# Designing a minibinder against riboflavin kinase

The target is riboflavin kinase from Alteromonadaceae.

Target sequence: MAQWKSVAGIIVQGHQVASGKAKDSPYPDGSIPLQMPFFRELGLDLSQCFPGTLNVAITPHKFKMLRPSHIFEKVEWIAGFNAETFSFAECKLVFGEISMRGYVHYPHPETKTQHFHNDQLLEVLCPFVEGIRYGDKVRLEYLQEQIDVSEQ

Starting binder sequence: DYLEEFGLSEDDLETEEMREAYEALKKEYEKNPTKEKRDYFAGFLVAVRAYKESGGDVDKAKAAALAYYEEARKQ

Folding the sequences together gives this model.
Amino acid sequence: MAQWKSVAGIIVQGHQVASGKAKDSPYPDGSIPLQMPFFRELGLDLSQCFPGTLNVAITPHKFKMLRPSHIFEKVEWIAGFNAETFSFAECKLVFGEISMRGYVHYPHPETKTQHFHNDQLLEVLCPFVEGIRYGDKVRLEYLQEQIDVSEQ
Amino acid sequence: DYLEEFGLSEDDLETEEMREAYEALKKEYEKNPTKEKRDYFAGFLVAVRAYKESGGDVDKAKAAALAYYEEARKQ
Repeated sequence: MAQWKSVAGIIVQGHQVASGKAKDSPYPDGSIPLQMPFFRELGLDLSQCFPGTLNVAITPHKFKMLRPSHIFEKVEWIAGFNAETFSFAECKLVFGEISMRGYVHYPHPETKTQHFHNDQLLEVLCPFVEGIRYGDKVRLEYLQEQIDVSEQ
Repeated sequence: DYLEEFGLSEDDLETEEMREAYEALKKEYEKNPTKEKRDYFAGFLVAVRAYKESGGDVDKAKAAALAYYEEARKQ
């Protein structure tokens, strides 16, 4: 039986998204479109999603992946230069009356060249959400067997 | 020689990961030379060249590959 839970969130700029939206990102906006063919080949078709993440801050709550719906180990989406592990957990992004099914996209921090990660920020892939802007309040619905969200 | 076309030599494949990627991408391209496989292979070579030119900066190599792939997708 599915155990959907809900947490309040705010749409924010991520570190890479903020620096990469027009400026100094070493990873231009578009990393998701480059990753998506690899995920499709490995069994997750994200073609219904907008090819970019919404960054949902759930502060002061924190999250931890438990049993994600998909785990892809050591994906070399830049051959010879990275091998990143990705987890995907099912979610729903709720903005006003809009409710979109999608996935929390979680690059495992232990496989990145940079050691920073933020357990209060979820990267959400879902269909395009009309009218959404930075600072907007949303609710993120998640399956508690897939993601643990700690109330603070 | 694919490496020479990018100003590279086998010595520029400095890590085992680079050497393995080179052989795998070369093999896949030669087996079935589609635009997609050519672009992946070329993007890898662009990354190796950026790695060499930056004195071993992995982030610059990844950025160069990403820029190449994004441009290639438009064509």

All structures and effects on binding here come from a structure prediction model, not from measurement.

## The binder's helices against target F81 and L34

Q: What happens when the starting binder takes E17M in helix 2, along with A61R and R73N in helix 4?

A: By the model, this variant is far less likely to bind. Originally, binder E17 rests against target G80, A61 against target F81 and R73 against target P33, but the variant has no reliable placement. A long, charged arginine may fit poorly where alanine meets the F81 ring, though the edits cannot be judged separately.

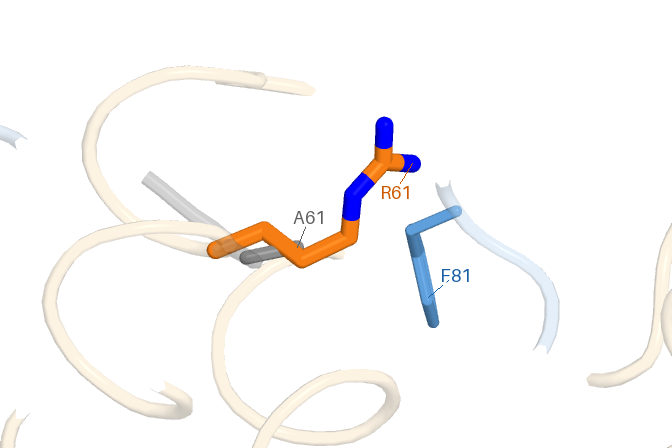
A61R beside target F81, overlaid on the earlier pose, with the old side chain in gray, the new one in orange and the target in blue. Each close-up shows one of several predicted models, with close polar atoms joined by dashes; the text goes by what most predictions agree on, which may be fewer bonds.

Q: How does the starting design respond to A47L in helix 3, with A63L and E70R in helix 4?

A: Binding becomes much less likely in the model, which cannot settle on a docked arrangement. Beforehand, binder A47 lies against target F81, A63 makes no lasting contact and E70 only grazes target D29. Crowding of F81 by the larger leucine is one plausible cause.

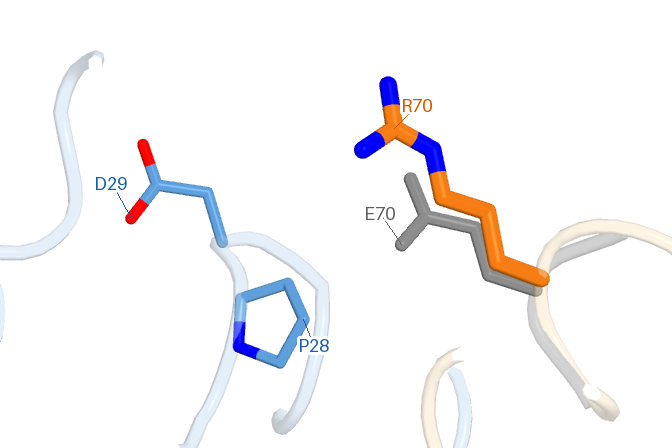
E70R near target P28 and D29, overlaid on the earlier pose.

Q: What about D59S, L66M and Y69R, all in helix 4?

A: The model finds this variant less likely to bind and is unsure where it sits, so the starting design stays. There, binder D59 brushes target T113, L66 nestles among target P28, W77 and I78, and Y69 covers target L34. Trading a ring for a charged group beside that leucine may be unfavorable, but the other edits could contribute.

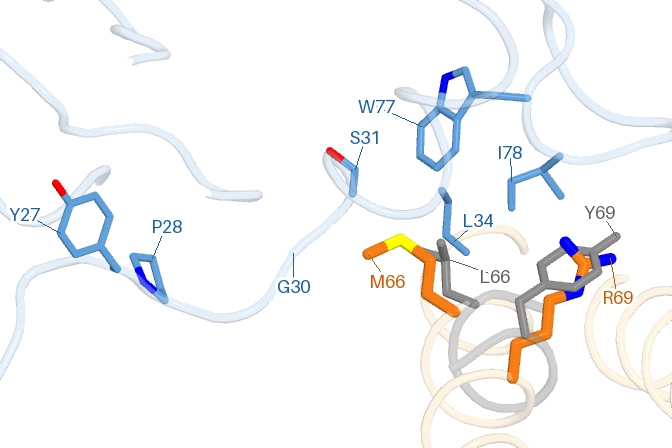
L66M and Y69R with nearby target residues, including P28, L34, W77 and I78.

Q: What does Y69H do by itself?

A: It makes the design far more likely to bind, by the model. Binder H69 lies against target L34 as the tyrosine does, and binder Y40 now reaches L34 too. Histidine keeps a flat ring while taking less room, which may let helices 3 and 4 close around the leucine. This variant becomes the best design so far.

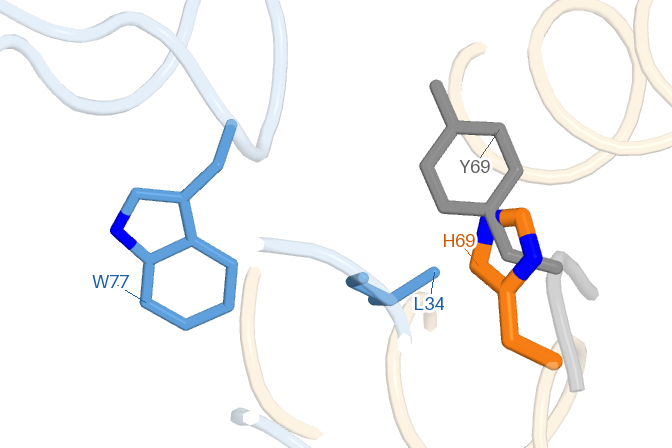
Y69H beside target L34 and W77.

## Charged side chains and the surroundings of target F81

Q: With H69 in place, what comes of changing its neighbor through E70M?

A: The predicted likelihood of binding is about the same. Binder E70 has no regular partner here, whereas M70 leans on target D29. Elsewhere, the salt bridge from binder K62 to target E84 disappears. The gain and loss may offset each other, and the edit is not kept.

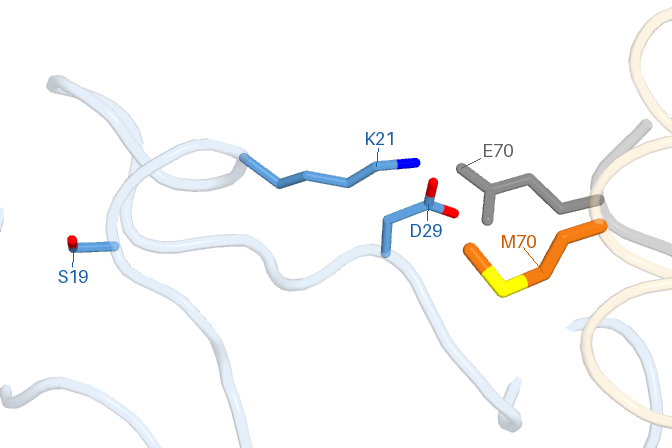
E70M near target S19, K21 and D29.

Q: How does K62L, in helix 4, fare?

A: The variant is much less likely to bind, according to the model. Binder K62 lays its hydrocarbon stem along target I78 and F81, forms a salt bridge with target E84 and hydrogen-bonds to target T113. Leucine offers hydrocarbon but lacks both the reach and the charged tip, which may be why no convincing complex emerges.

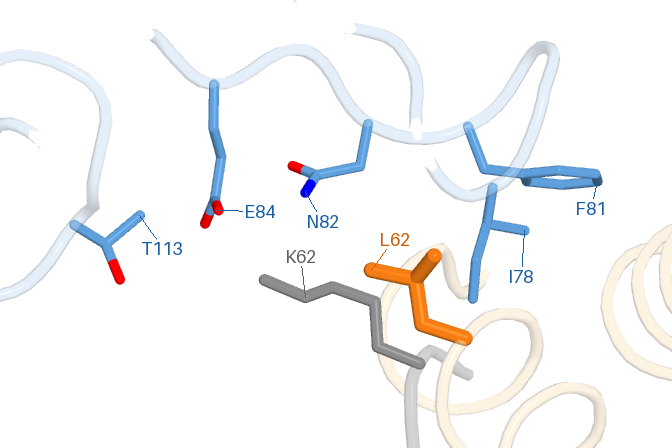
K62L among target I78, F81, N82, E84 and T113.

Q: What follows from L25I, A47L and D59G, spread over helices 2, 3 and 4?

A: The model rates binding as far less likely and gives no dependable position for the binder. In the best design so far, binder L25 skims target A79, A47 meets target F81 and D59 hydrogen-bonds to target T113. Leucine may again crowd F81, while glycine removes a polar side chain and tends to loosen helices.

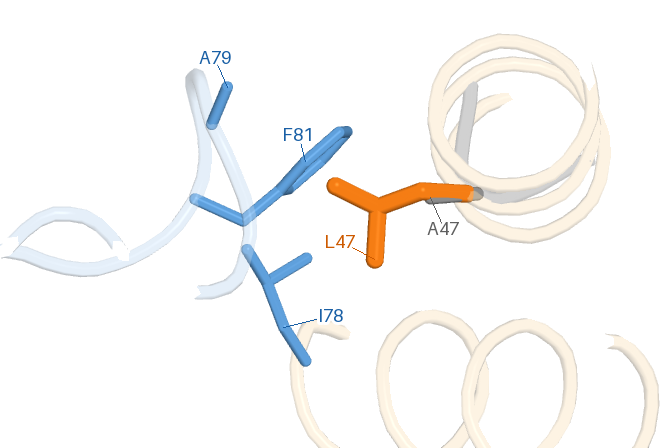
A47L near target I78, A79 and F81, overlaid on the earlier pose.

Q: And E36K in helix 3, combined with H69I and E70D?

A: This variant is also far less likely to bind by the model, and its placement is uncertain. Before the edits, binder E36 only grazes target P37 and E70 has no lasting contact, while H69 sits against target L34. That makes the swap of a flat ring for branched isoleucine the natural suspect, though it is not tested alone.

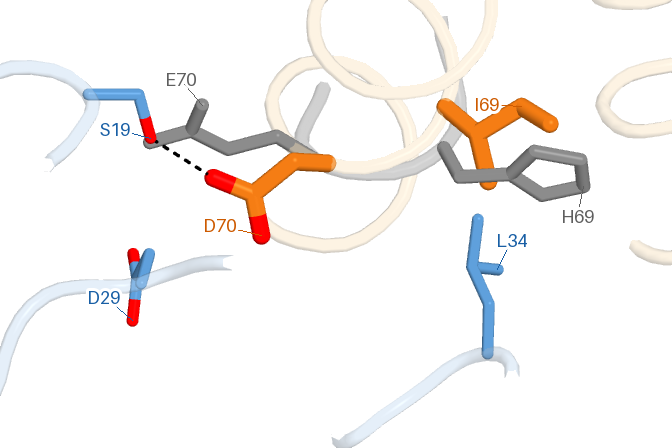
E70D and H69I near target S19, D29 and L34.

Q: What if A47G removes a methyl group from helix 3?

A: Predicted binding becomes much less likely, with no clear docking. The methyl of binder A47 touches target F81. Glycine probably leaves a gap beside the ring and may also destabilize the helix.

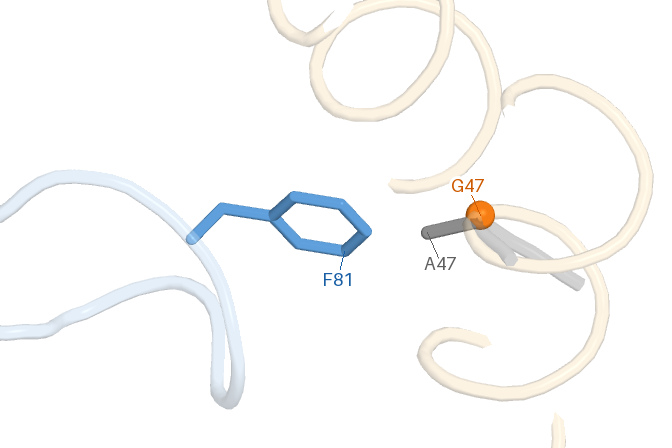
A47G beside target F81.

Q: What is the effect of R73P, near the end of helix 4?

A: The model judges the variant far less likely to bind. Binder R73 lies along target P33, a contact that proline loses. New contacts appear, binder V58 against target F81 and a hydrogen bond from binder K62 to the backbone of target N82, but they evidently do not compensate. Proline lacks a backbone NH and may also disrupt the end of the helix.

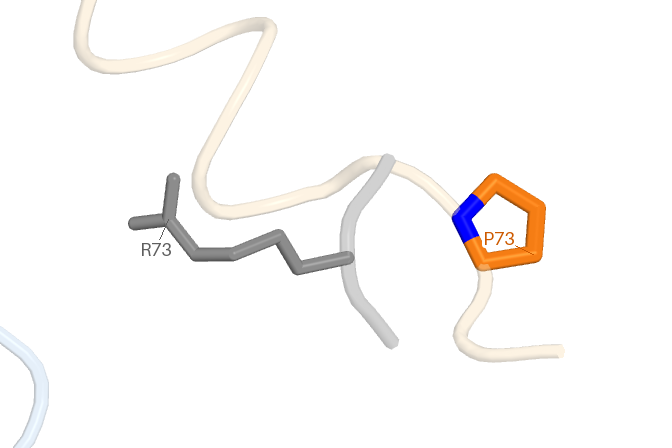
R73P, with the old binder overlaid on the new pose and no target residue close enough to draw.

Q: Does D59N, early in helix 4, change anything?

A: It leaves the design about as likely to bind, by the model. Binder N59 hydrogen-bonds to target T113 just as D59 does, suggesting that this contact needs a polar group more than a negative charge. The edit is not carried forward.

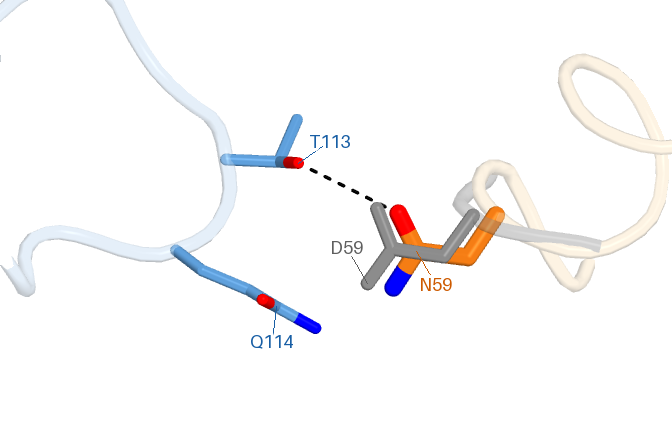
D59N beside target T113 and Q114.

Q: How does A47V compare with the best design so far?

A: It is much less likely to bind in the model, which cannot place it with confidence. Valine adds branched bulk where binder A47 meets target F81, and it suits helices less well. Since glycine also fares badly, this spot seems to fit alanine closely.

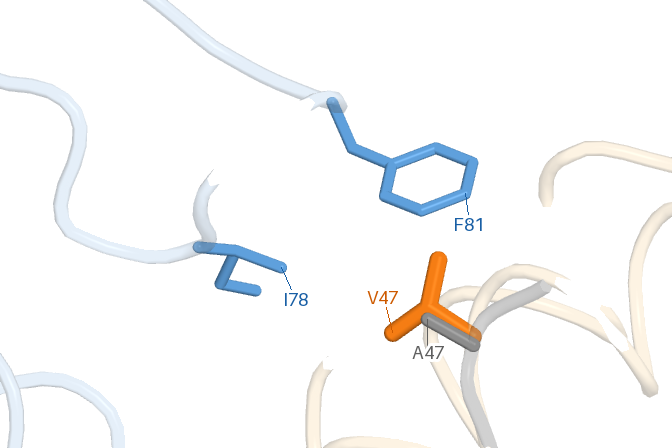
A47V near target I78 and F81, overlaid on the earlier pose.

## Target L34 and the loops around G30 and A79

Q: What does H69N do in helix 4?

A: By the model, binding is far less likely. The contact between binder H69 and target L34 gives way to an uncertain arrangement. Asparagine can mimic some of histidine's hydrogen bonding but has no ring, so a compact aromatic face may be what suits this leucine.

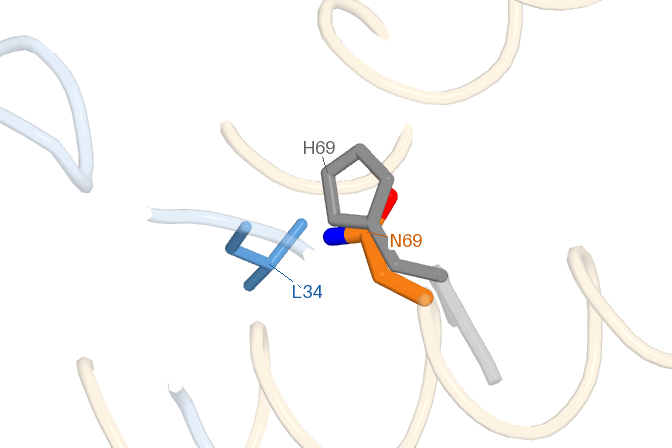
H69N beside target L34.

Q: What about L66V, one helical turn away?

A: This variant is more likely to bind, by the model. Binder L66 touches target S31 and W77 at this stage, and valine keeps both while adding target G30. Binder V58 now meets target T113, and binder K62 hydrogen-bonds to the backbone of target N82.

There are costs: binder Y40 leaves target L34 and F38, and binder E70 approaches the like charge of target D29. The shorter side chain may let helix 4 settle closer, outweighing these. The best design so far now carries Y69H and L66V.

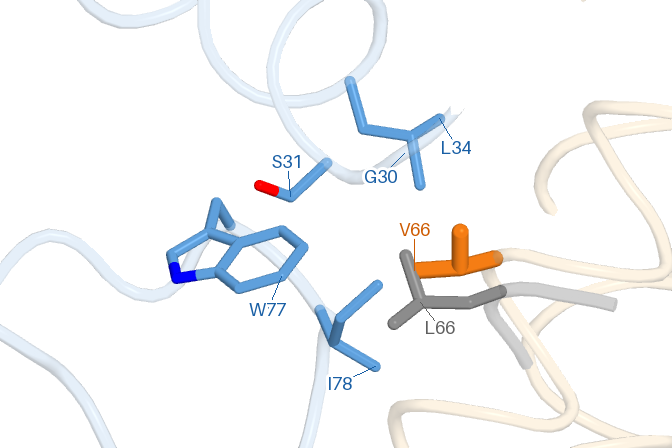
L66V among target G30, S31, L34, W77 and I78.

Q: What happens on adding M18N and L25M in helix 2, together with R73I?

A: The design becomes far less likely to bind in the model, with no trustworthy placement. Beforehand, binder M18 presses on target F81, L25 brushes target A79 and R73 lies along target P33. Polar asparagine may be a poor partner for F81, and isoleucine may fall short of P33, but neither effect is isolated.

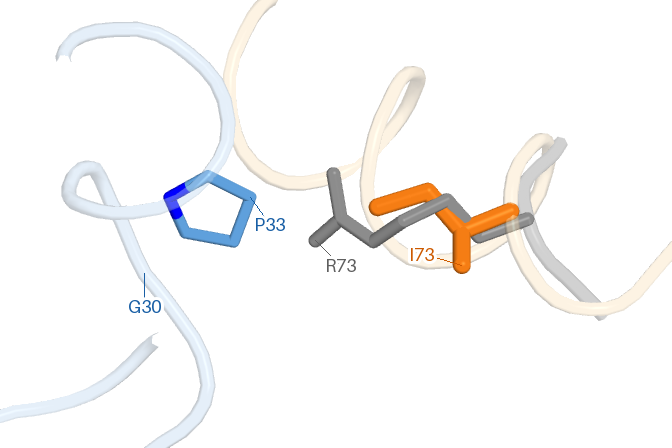
R73I near target G30 and P33, overlaid on the earlier pose.

Q: How do D1S at the N-terminus, F6Y in helix 1 and F44H in helix 3 fare together?

A: The model finds the variant more likely to bind. Binder positions 1 and 6 make no regular contact with the target before or after. Binder F44 rests against target A79, whereas H44 hydrogen-bonds to that residue's backbone, and binder V66 gains contact with target L34.

A ring that can pair with a loop's polar backbone is an attractive explanation, although the other edits may help indirectly. All three pass into the best design so far.

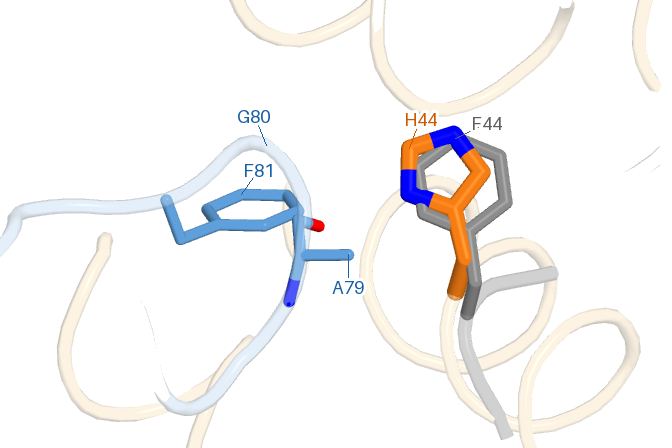
F44H beside target A79, G80 and F81.

Q: What does V66W bring to helix 4?

A: It makes predicted binding much less likely. Binder V66 touches target G30, L34 and W77. Tryptophan lies against target G30 and S31 and hydrogen-bonds to the G30 backbone, but gives up L34 and W77. It seems too large for the spot between those hydrophobic side chains, and valine stays.

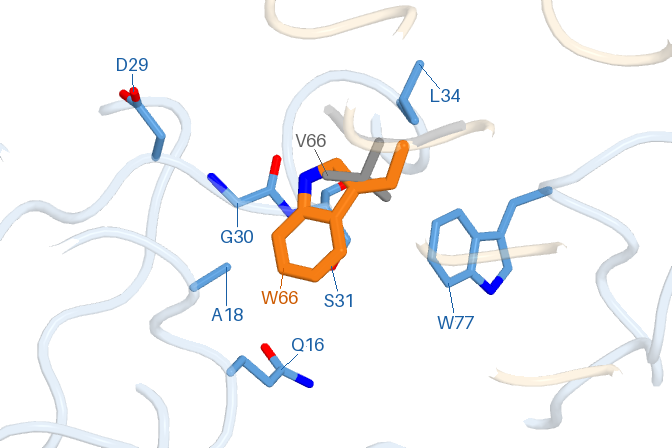
V66W with nearby target residues, including G30, S31, L34 and W77.

Q: What results from A21L, A47T and K62E, in helices 2, 3 and 4?

A: The variant is far less likely to bind by the model, finds no clear position and is set aside. Before the edits, binder A21 meets target A79 and A47 meets target F81. Binder K62 runs along target I78, F81 and N82, bonding to the N82 backbone and pairing with target E84. Glutamate would be expected to repel E84, and both alanine replacements may crowd the loop, so the blame cannot be divided.

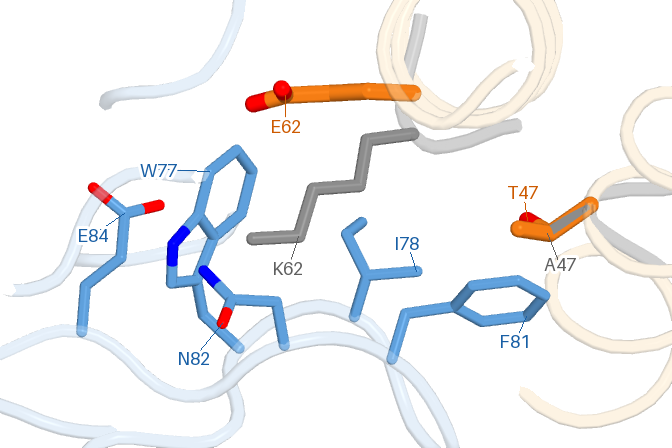
K62E and A47T near target W77, I78, F81, N82 and E84, overlaid on the earlier pose.

## The whole interface

The overall best design carries D1S, F6Y, F44H, L66V and Y69H. The model is confident of its interface and finds it far more likely to bind than the starting design.

Final binder sequence: SYLEEYGLSEDDLETEEMREAYEALKKEYEKNPTKEKRDYFAGHLVAVRAYKESGGDVDKAKAAAVAYHEEARKQ

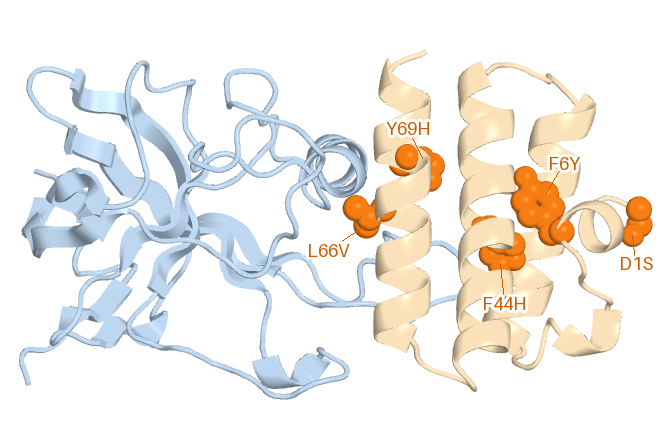
The final complex, with the target in pale blue, the binder in pale orange and side chains that differ from the start as orange spheres.

The predictions favor a binder that surrounds target F81 with nonpolar surface, supplied here by binder M18, A47, V48, Y51, A61 and the stem of K62. Alanine is preferred at binder position 47, and lysine at 62 appears valuable because it also reaches target N82 and E84. Binder H44 adds a hydrogen bond to the backbone of target A79, though its benefit is seen only alongside other edits.

Along helix 4, the model prefers compact side chains facing target L34: valine at 66, which also meets target G30 and W77, and histidine at 69. Binder R73 covers target P33. There is some freedom at position 59, where aspartate or asparagine can bond to target T113, and at 70, where glutamate and methionine fare alike.

The predictions argue against shrinking or enlarging binder A47, replacing K62 with a purely hydrophobic side chain, putting a bulky ring at 66, removing the ring at 69 or placing proline at 73.